# Nanobody variants against Gp12 protein

Target, Gp12 protein: MKITVKGKQYDSGKMLFDKYDVYTKARNKLAEKELFNSDDINLMIDTLVFIFDNKFTAKDIKSEMDISDIIFNFSSVDIEIAGKSNDKAFKASAGFMKGKKFKR

Starting nanobody, numbered sequentially: EVQLVESGGGLVQPGGSLRLSCAASGFTFLVHLMSWVRQAPGKGLEWIGRIFNEENLKYNPSLKSLVTISRDNSKNTLYLQMNSLRAEDTATYYCATRRLLTKPPPKIYWGQGTTVTVSS

Computed backbone of the complex, before any changes:
């Protein structure tokens, strides 16, 4: 997964167990929330810093990254981890709706 | 209440272009994964692609050269640009959404569709 912080692009590398574990614990705390308070945003920032191997700091993010971009970047990890599973769930939903068959 | 409303469908000649819109309301658009799907008459559903942001954009490989998916979060709107349209692109086009940061299995919401007819 890639992120841009202060005009530089970073790569998270492989999503091995330690990064997976930290991300999923954070995501589960944020699940089903309609609004994110400052503690929630700080959790997202700290999780991003860890996932990108501390190549940038929480201060680097807080100083220039829009709140919406923080939420976008954090939520994008979910796609990296579960992209094929998300696509499968979507196709299954389409296949059961109104008796339609899903091609592919 | 989650609502998705597609628009911009209609009759277009072969070789033409068309832009579809999907207006979203009743949910936090920012944390939703947005998708386009189509169904040709008498056929099954065909996945076109999905977008979260420019870094998380995926297309059906067979359609990648024909379509461009984009979103405007300030307008809560998803777009599908289609070019070089052919008769086989005649279909009802649907947008669909699911929330990220949710307990499995994710619930998927569908629009009513907009019809595109490619004909001389």
């Amino acid at each position: 997964m890639k992120i841009t912080v202060k005009g530089k692009q970073y790569d998270s590398g492989k999503m091995l167990f330690d990064k997976y574990d930290v991300y999923t614990k954070a995501r589960n705390k944020l699940a089903e929330k309609e609004l994110f308070n400052s503690d929630d945003i700080n959790l997202m920032i700290d999780t991003l810093v860890f996932i990108f191997d501390n190549k940038f700091t929480a201060k680097d993010i807080k100083s220039e990254m829009d709140i919406s971009d923080i939420i976008f970047n954090f939520s994008s990890v979910d796609i990296e981890i579960a992209g094929k599973s998300n696509d499968k769930a979507f196709k299954a939903s389409a296949g059961f709706m109104k008796g339609k068959k899903f091609k592919r | 209440e989650v609502q998705l409303v597609e628009s911009g469908g209609g009759l277009v000649q072969p070789g033409g272009s068309l832009r579809l819109s999907c207006a979203a309301s009743g949910f936090t658009f920012l944390v939703h994964l947005m998708s386009w799907v189509r169904q040709a008459p008498g056929k099954g559903l065909e996945w076109i692609g999905r977008i979260f942001n420019e870094e998380n954009l995926k297309y059906n490989p067979s359609l990648k050269s024909l379509v461009t998916i984009s979103r405007d979060n300030s307008k809560n709107t998803l777009y599908l640009q289609m070019n070089s349209l052919r008769a086989e692109d005649t279909a009802t086009y649907y947008c669909a959404t699911r929330r990220l940061l949710t307990k499995p299995p994710p619930k998927i919401y569908w629009g009513q569709g907009t019809t595109v007819t490619v004909s001389s």

Every structure and binding outcome here comes from a model, not from a measurement.

## 1. L30S and F52M

Is the nanobody with L30S and F52M a stronger or weaker binder than its parent, the starting design?

Far weaker, by prediction. In the parent, L30 rests against target S68, I71 and F72, and F52 against target F72, S75 and I79. The variant cannot be placed reliably. Poorer coverage of this hydrophobic patch is a plausible cause, though neither replacement is isolated.

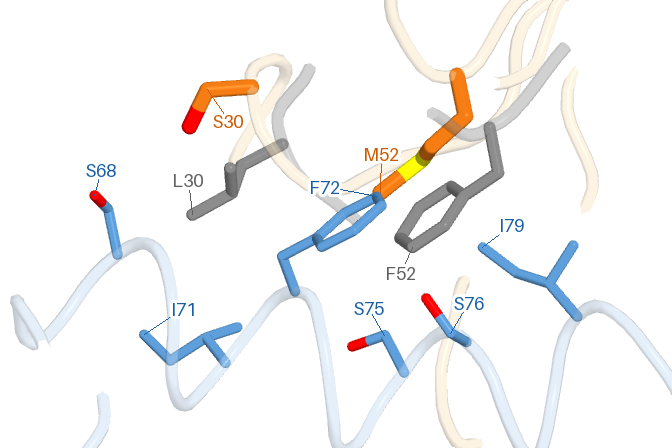
L30S and F52M near target I71, F72 and I79, with old side chains gray, new ones orange and target residues blue. The close-ups each come from a single predicted structure, whose polar contacts are dashed; some don't hold up in repeat predictions, and the text doesn't count them.

## 2. N56Y and R99N

Do N56Y and R99N make a better, worse or equivalent binder?

A much worse one in the model, with no dependable pose. The parent's N56 touches target I79, and its R99 hydrogen-bonds to the backbone of target K33. A short asparagine may not reach that backbone, but either replacement could be responsible.

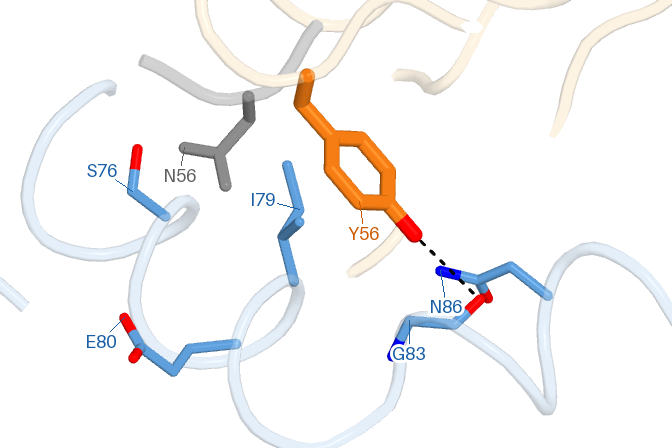
N56Y beside target S76, I79 and E80.

## 3. N56Y and I108T

Is the variant with N56Y and I108T expected to keep, gain or lose binding?

It is likely to keep it, and the parent stays. Binder Y56 retains target I79, reaches S76 and hydrogen-bonds to E80, without evident benefit. Binder T108 meets target F90 and S93, as isoleucine does. Tolerance of N56Y here casts suspicion on R99N in variant 2.

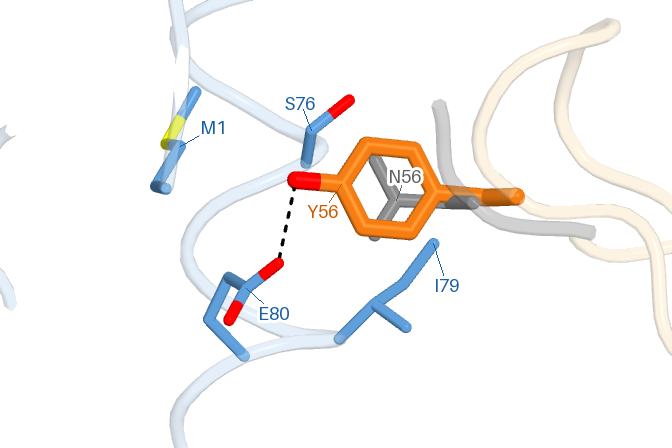
N56Y with target M1, S76, I79 and E80.

## 4. L101I

Is the L101I variant worse at binding than the parent?

No, it is predicted to be better, and it becomes the parent. In CDR3, I101 keeps leucine's contacts with target R27, F36, F74 and S75 and adds target L30 and M44. Branching nearer the backbone seems to suit this largely hydrophobic pocket. The pose also shifts: binder N53 gains hydrogen bonds to target S68 and D69, while framework V37 and W47 leave target F90.

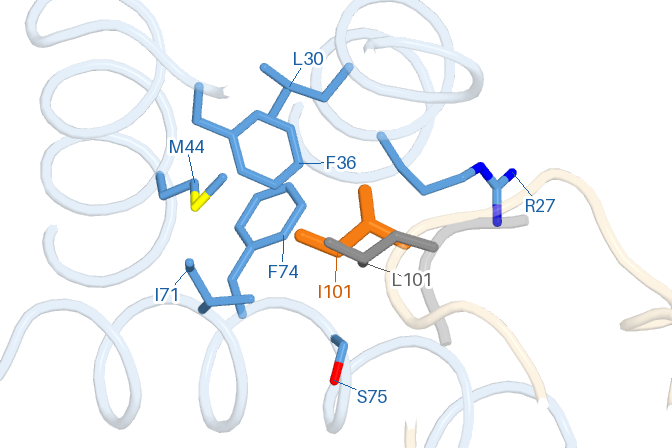
L101I among target R27, L30, F36, M44 and F74.

## 5. T102S

Does binding drop with T102S?

No, predicted binding holds steady, and the parent is retained. Both CDR3 side chains only graze target R27, A31 and D78, so threonine's methyl group probably contributes little. In a shifted pose, binder L100 gains target I71, while binder S35 and A96 lose target F90.

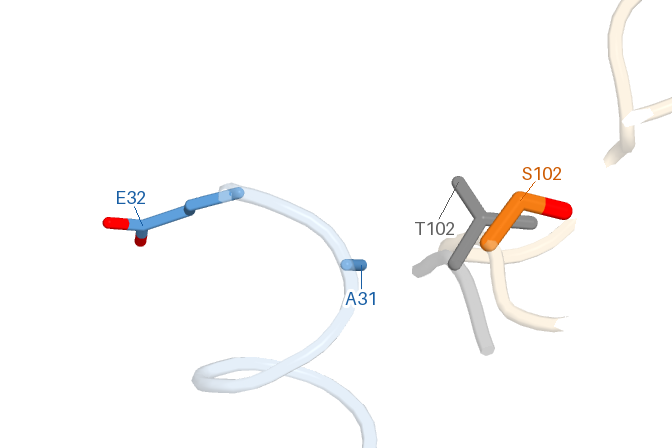
T102S near target A31 and E32.

## 6. V31I and I108Y

Do V31I and I108Y give a stronger or weaker binder than the parent?

Stronger, the model says, and both are carried forward. In CDR1, I31 adds target E34 to valine's contact with target F36. In CDR3, Y108 keeps target F90 and S93 and adds A89. Each larger side chain covers more surface, which may explain the gain, but neither can take the credit alone.

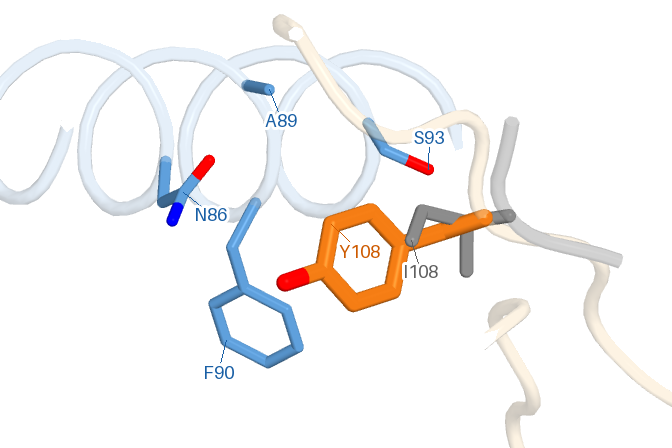
I108Y against target A89, F90 and S93.

## 7. K103R

Is the K103R variant a better, worse or equivalent binder?

Equivalent by prediction, so lysine stays. Arginine preserves this CDR3 position's contact with target N28 and adds a hydrogen bond to it, while binder R99 gains a salt bridge with target E34. Such polar contacts compete with water, which may be why they bring no clear advantage.

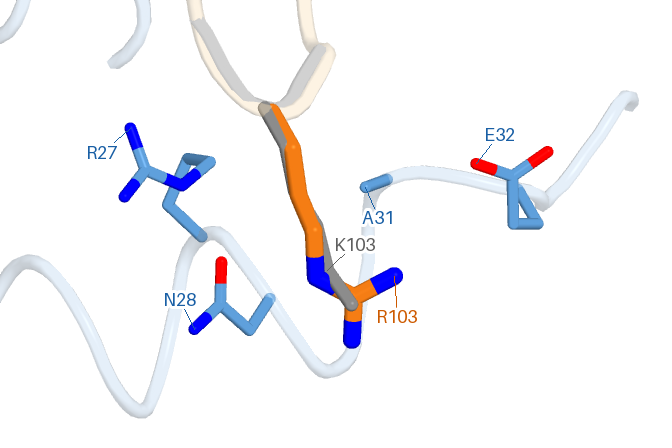
K103R beside target R27, N28, A31 and E32.

## 8. F52D and Y108W

Should we expect F52D with Y108W to keep, gain or lose binding?

Expect a large loss. Binder D52 still touches target F72 but loses S68, and binder W108 keeps target F90 and S93 but loses A89. Binder N53 also gives up its hydrogen bond to target D69. Setting a carboxylate against an aromatic ring is probably costly, although the tryptophan may share the blame.

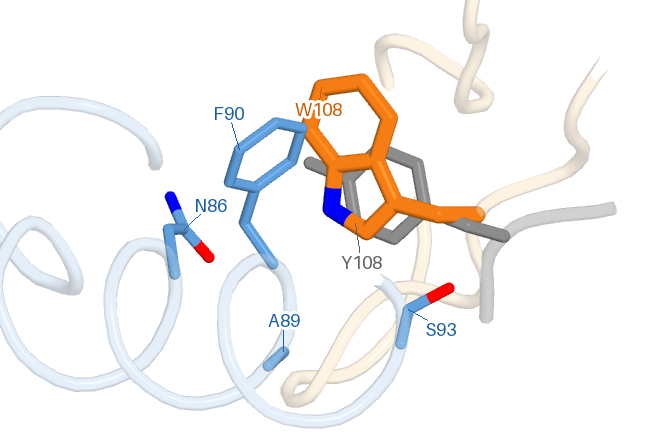
Y108W near target A89, F90 and S93.

## 9. I101L

Does reverting with I101L make binding worse than the parent's?

Yes, modelled binding is worse. Here the parent's I101 nestles against target L30, F36 and F74. Leucine keeps only F74 of these, turning to target R27 and S75 and forming a backbone hydrogen bond to target D78. The pose shifts, and binder N53 loses its bonds to target S68 and D69. As in variant 4, side-chain shape appears to matter.

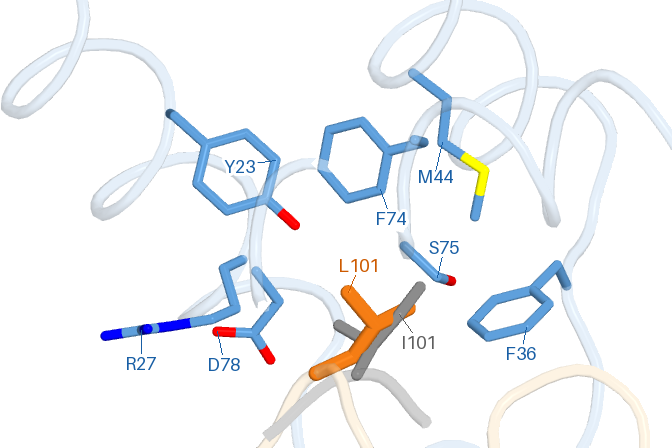
I101L among target R27, F36, F74, S75 and D78.

## 10. R99Y and I101L

Does binding drop when R99Y accompanies I101L?

Yes, it is predicted to drop sharply. Binder R99 hydrogen-bonds to the backbones of target A31 and K33. Tyrosine lies against target E32 and K33 but keeps only the K33 bond. Binder L101 again misses target L30. Since I101L alone costs less, R99Y probably adds to the damage.

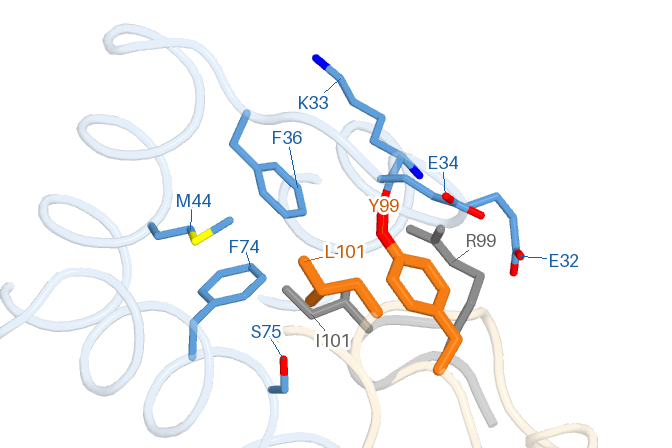
R99Y and I101L with target E32, K33, F36 and F74.

## 11. N56V and T102F

Is the variant with N56V and T102F stronger or weaker than the parent?

Its computed binding is weaker. Binder V56 touches target F72 just as asparagine does, and the new ring at binder position 102 merely brushes target R27, A31, D78 and N86. Binder N53 loses its bond to target D69, but other contacts form, leaving no clear explanation.

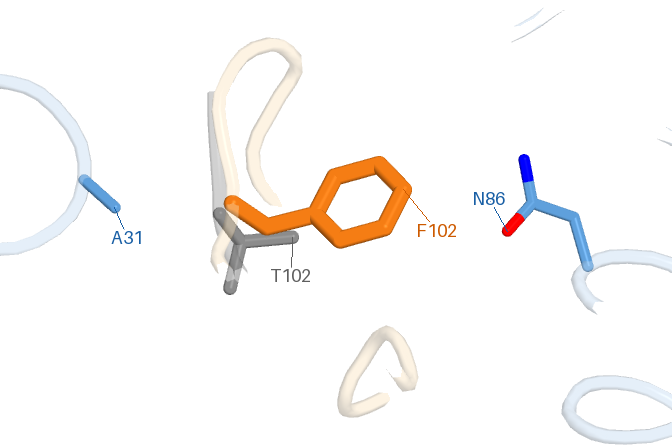
T102F near target A31 and N86.

## 12. F52K and R98S

Do F52K and R98S yield a better, worse or equivalent binder?

A worse one, by prediction. Binder K52 keeps target F72 but loses S68, and binder S98 lacks arginine's faint contact with target N86. Every variant that removes binder F52 has fared poorly, suggesting that its ring suits target F72, though a second replacement is present each time.

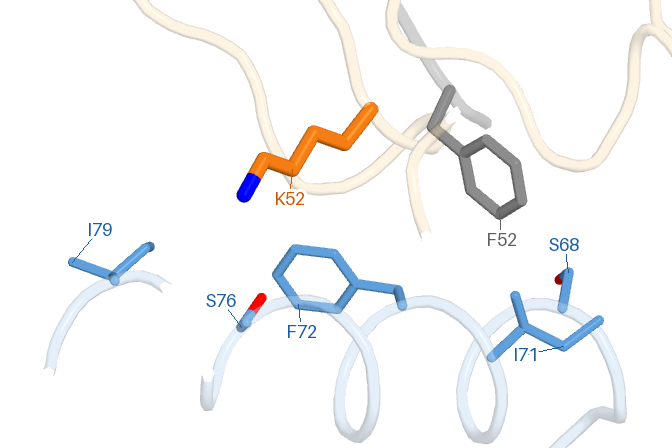
F52K facing target S68, F72 and I79.

## 13. Y108E

Is Y108E expected to keep, gain or lose binding?

It is likely to keep it, and the parent retains tyrosine. Glutamate abandons target A89, F90 and S93 and only skims target A92, F96, F102 and K103. The pose shifts, bringing binder L33 against target F96 and M97 while binder L45 and W47 lose target A94 and F90, respectively. The new contacts may offset the lost ones.

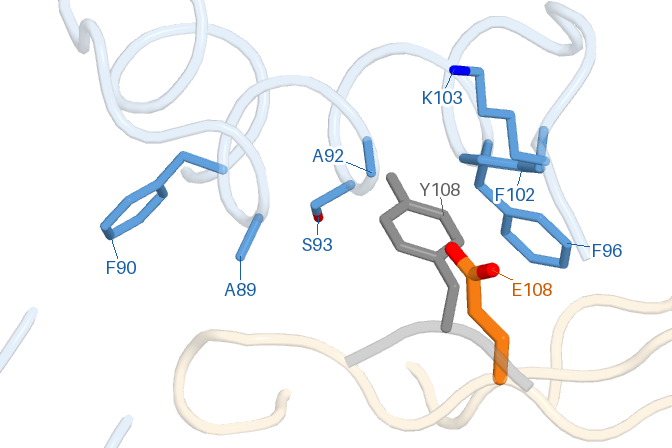
Y108E with target A89, F90, S93 and F96.

## 14. R98Y

Does the R98Y variant bind worse than the parent?

No, the two are comparable in the model, and arginine stays. Either side chain makes only glancing contact with target N86, so this CDR3 position seems to contribute little directly.

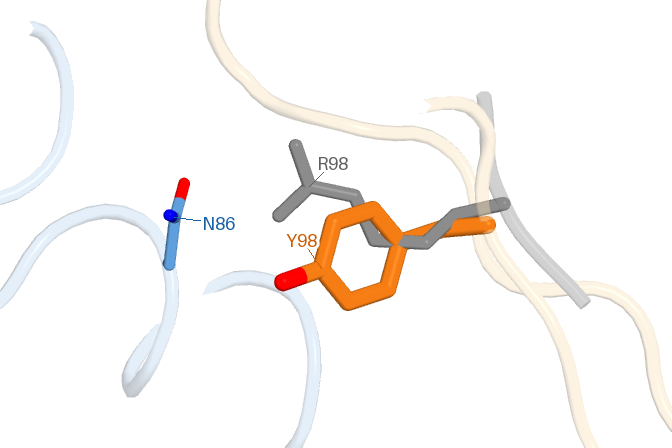
R98Y beside target N86.

## 15. I101D

Does binding to the target drop with I101D?

Yes, predicted binding falls steeply, and no trustworthy pose emerges. The parent's I101 sits among target L30, F36 and F74. Aspartate would have to shed water and bury a charge among these nonpolar side chains, a likely reason for the loss.

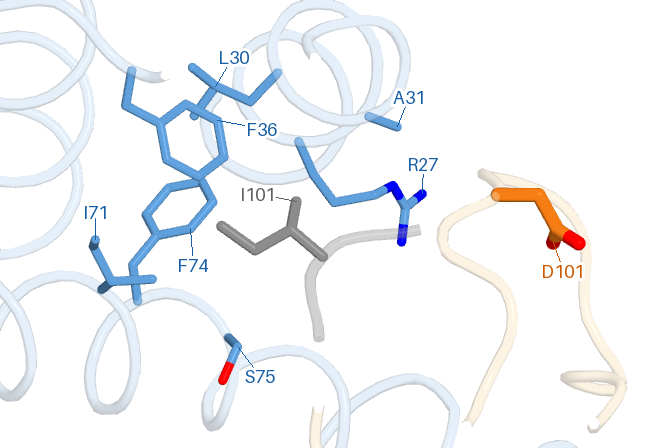
I101D laid onto the parent's pose, among target L30, F36 and F74.

## 16. E54N and T102S

Do E54N and T102S make a stronger or weaker binder than the parent?

Stronger by prediction, and this variant becomes the parent. In CDR2, E54 has no lasting target contact, whereas N54 lies against target S68 and F72 and hydrogen-bonds to D69, a bond that binder N53 relinquishes. Binder S102 still only grazes the target. Removing a negative charge near target D69 plausibly helps. T102S alone is neutral in an earlier parent, which points toward E54N without proving it.

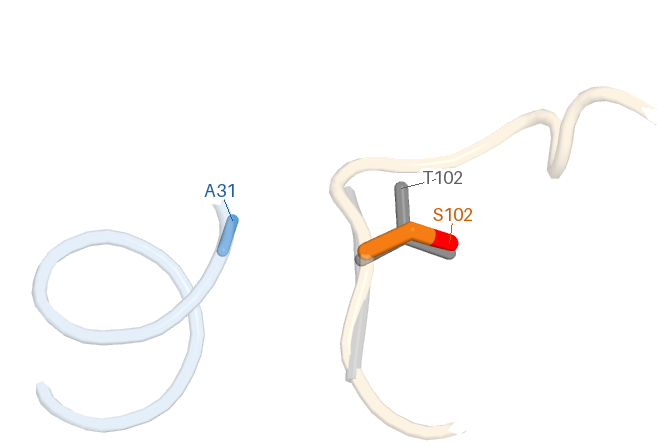
T102S beside target A31.

## 17. N53F and R98K

Is the variant with N53F and R98K a better, worse or equivalent binder?

Worse in the model, so neither replacement is kept. Binder N53 hydrogen-bonds to the backbone of target S68, which a phenyl ring cannot do, and binder N54 loses its own contact with that serine. Binder K98 lacks arginine's light contacts with target D78 and N86. The lost hydrogen bond is the likelier cause, though it is not isolated.

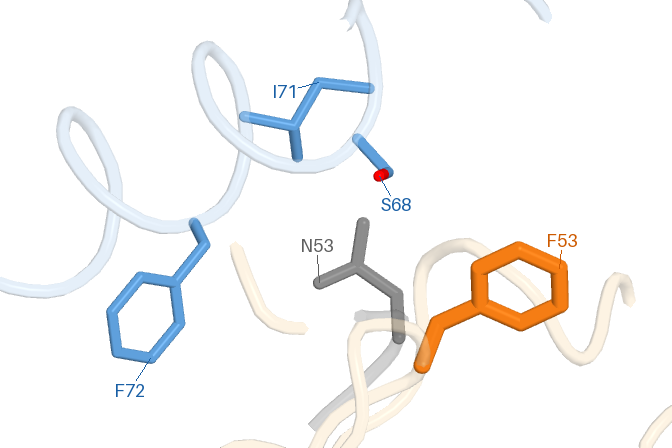
N53F near target S68, I71 and F72.

## What Gp12 wants from a binder

The best design is variant 16, which carries V31I, E54N, L101I, T102S and I108Y. It is predicted to bind far better than the start, through a confidently modelled interface.

Its sequence: EVQLVESGGGLVQPGGSLRLSCAASGFTFLIHLMSWVRQAPGKGLEWIGRIFNNENLKYNPSLKSLVTISRDNSKNTLYLQMNSLRAEDTATYYCATRRLISKPPPKYYWGQGTTVTVSS

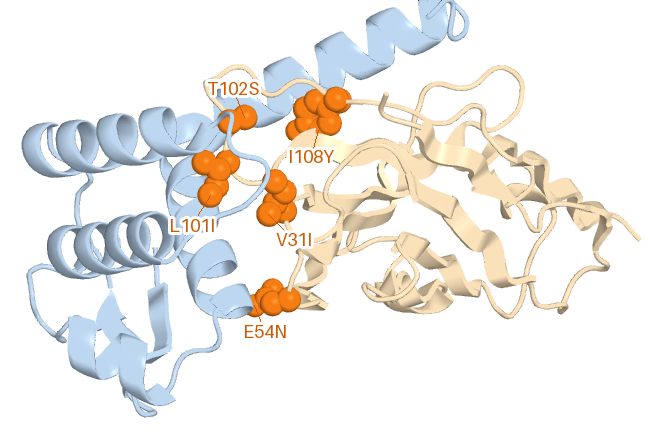
The final complex, with the target pale blue, the binder pale orange and side chains that differ from the start as orange spheres.

The predictions most clearly favor isoleucine at binder position 101, in the pocket lined by target L30, F36 and F74. In CDR2 they favor an aromatic F52 against target F72 and I79, followed by neutral hydrogen-bonding residues, N53 and N54, for target S68 and D69. They also favor the long, positive binder R99, which reaches the backbones of target A31 and K33 and the charge of target E34. The preferences in CDR2 and at position 99 are inferred from paired replacements.

Binder I31 covers target E34 and F36, while binder Y108 and framework V37, L45 and W110 cover the helical face around target F90, A94 and M97. The framework positions are untested. Binder positions 98, 102, 103 and 108 each tolerate at least one single replacement, and extra hydrogen bonds from 56 or 103 bring no evident gain.

The predictions argue against aspartate or even leucine at binder position 101 and, less certainly, against a charge at 52, an acid at 54, or giving up the hydrogen-bonding side chains of N53 and R99.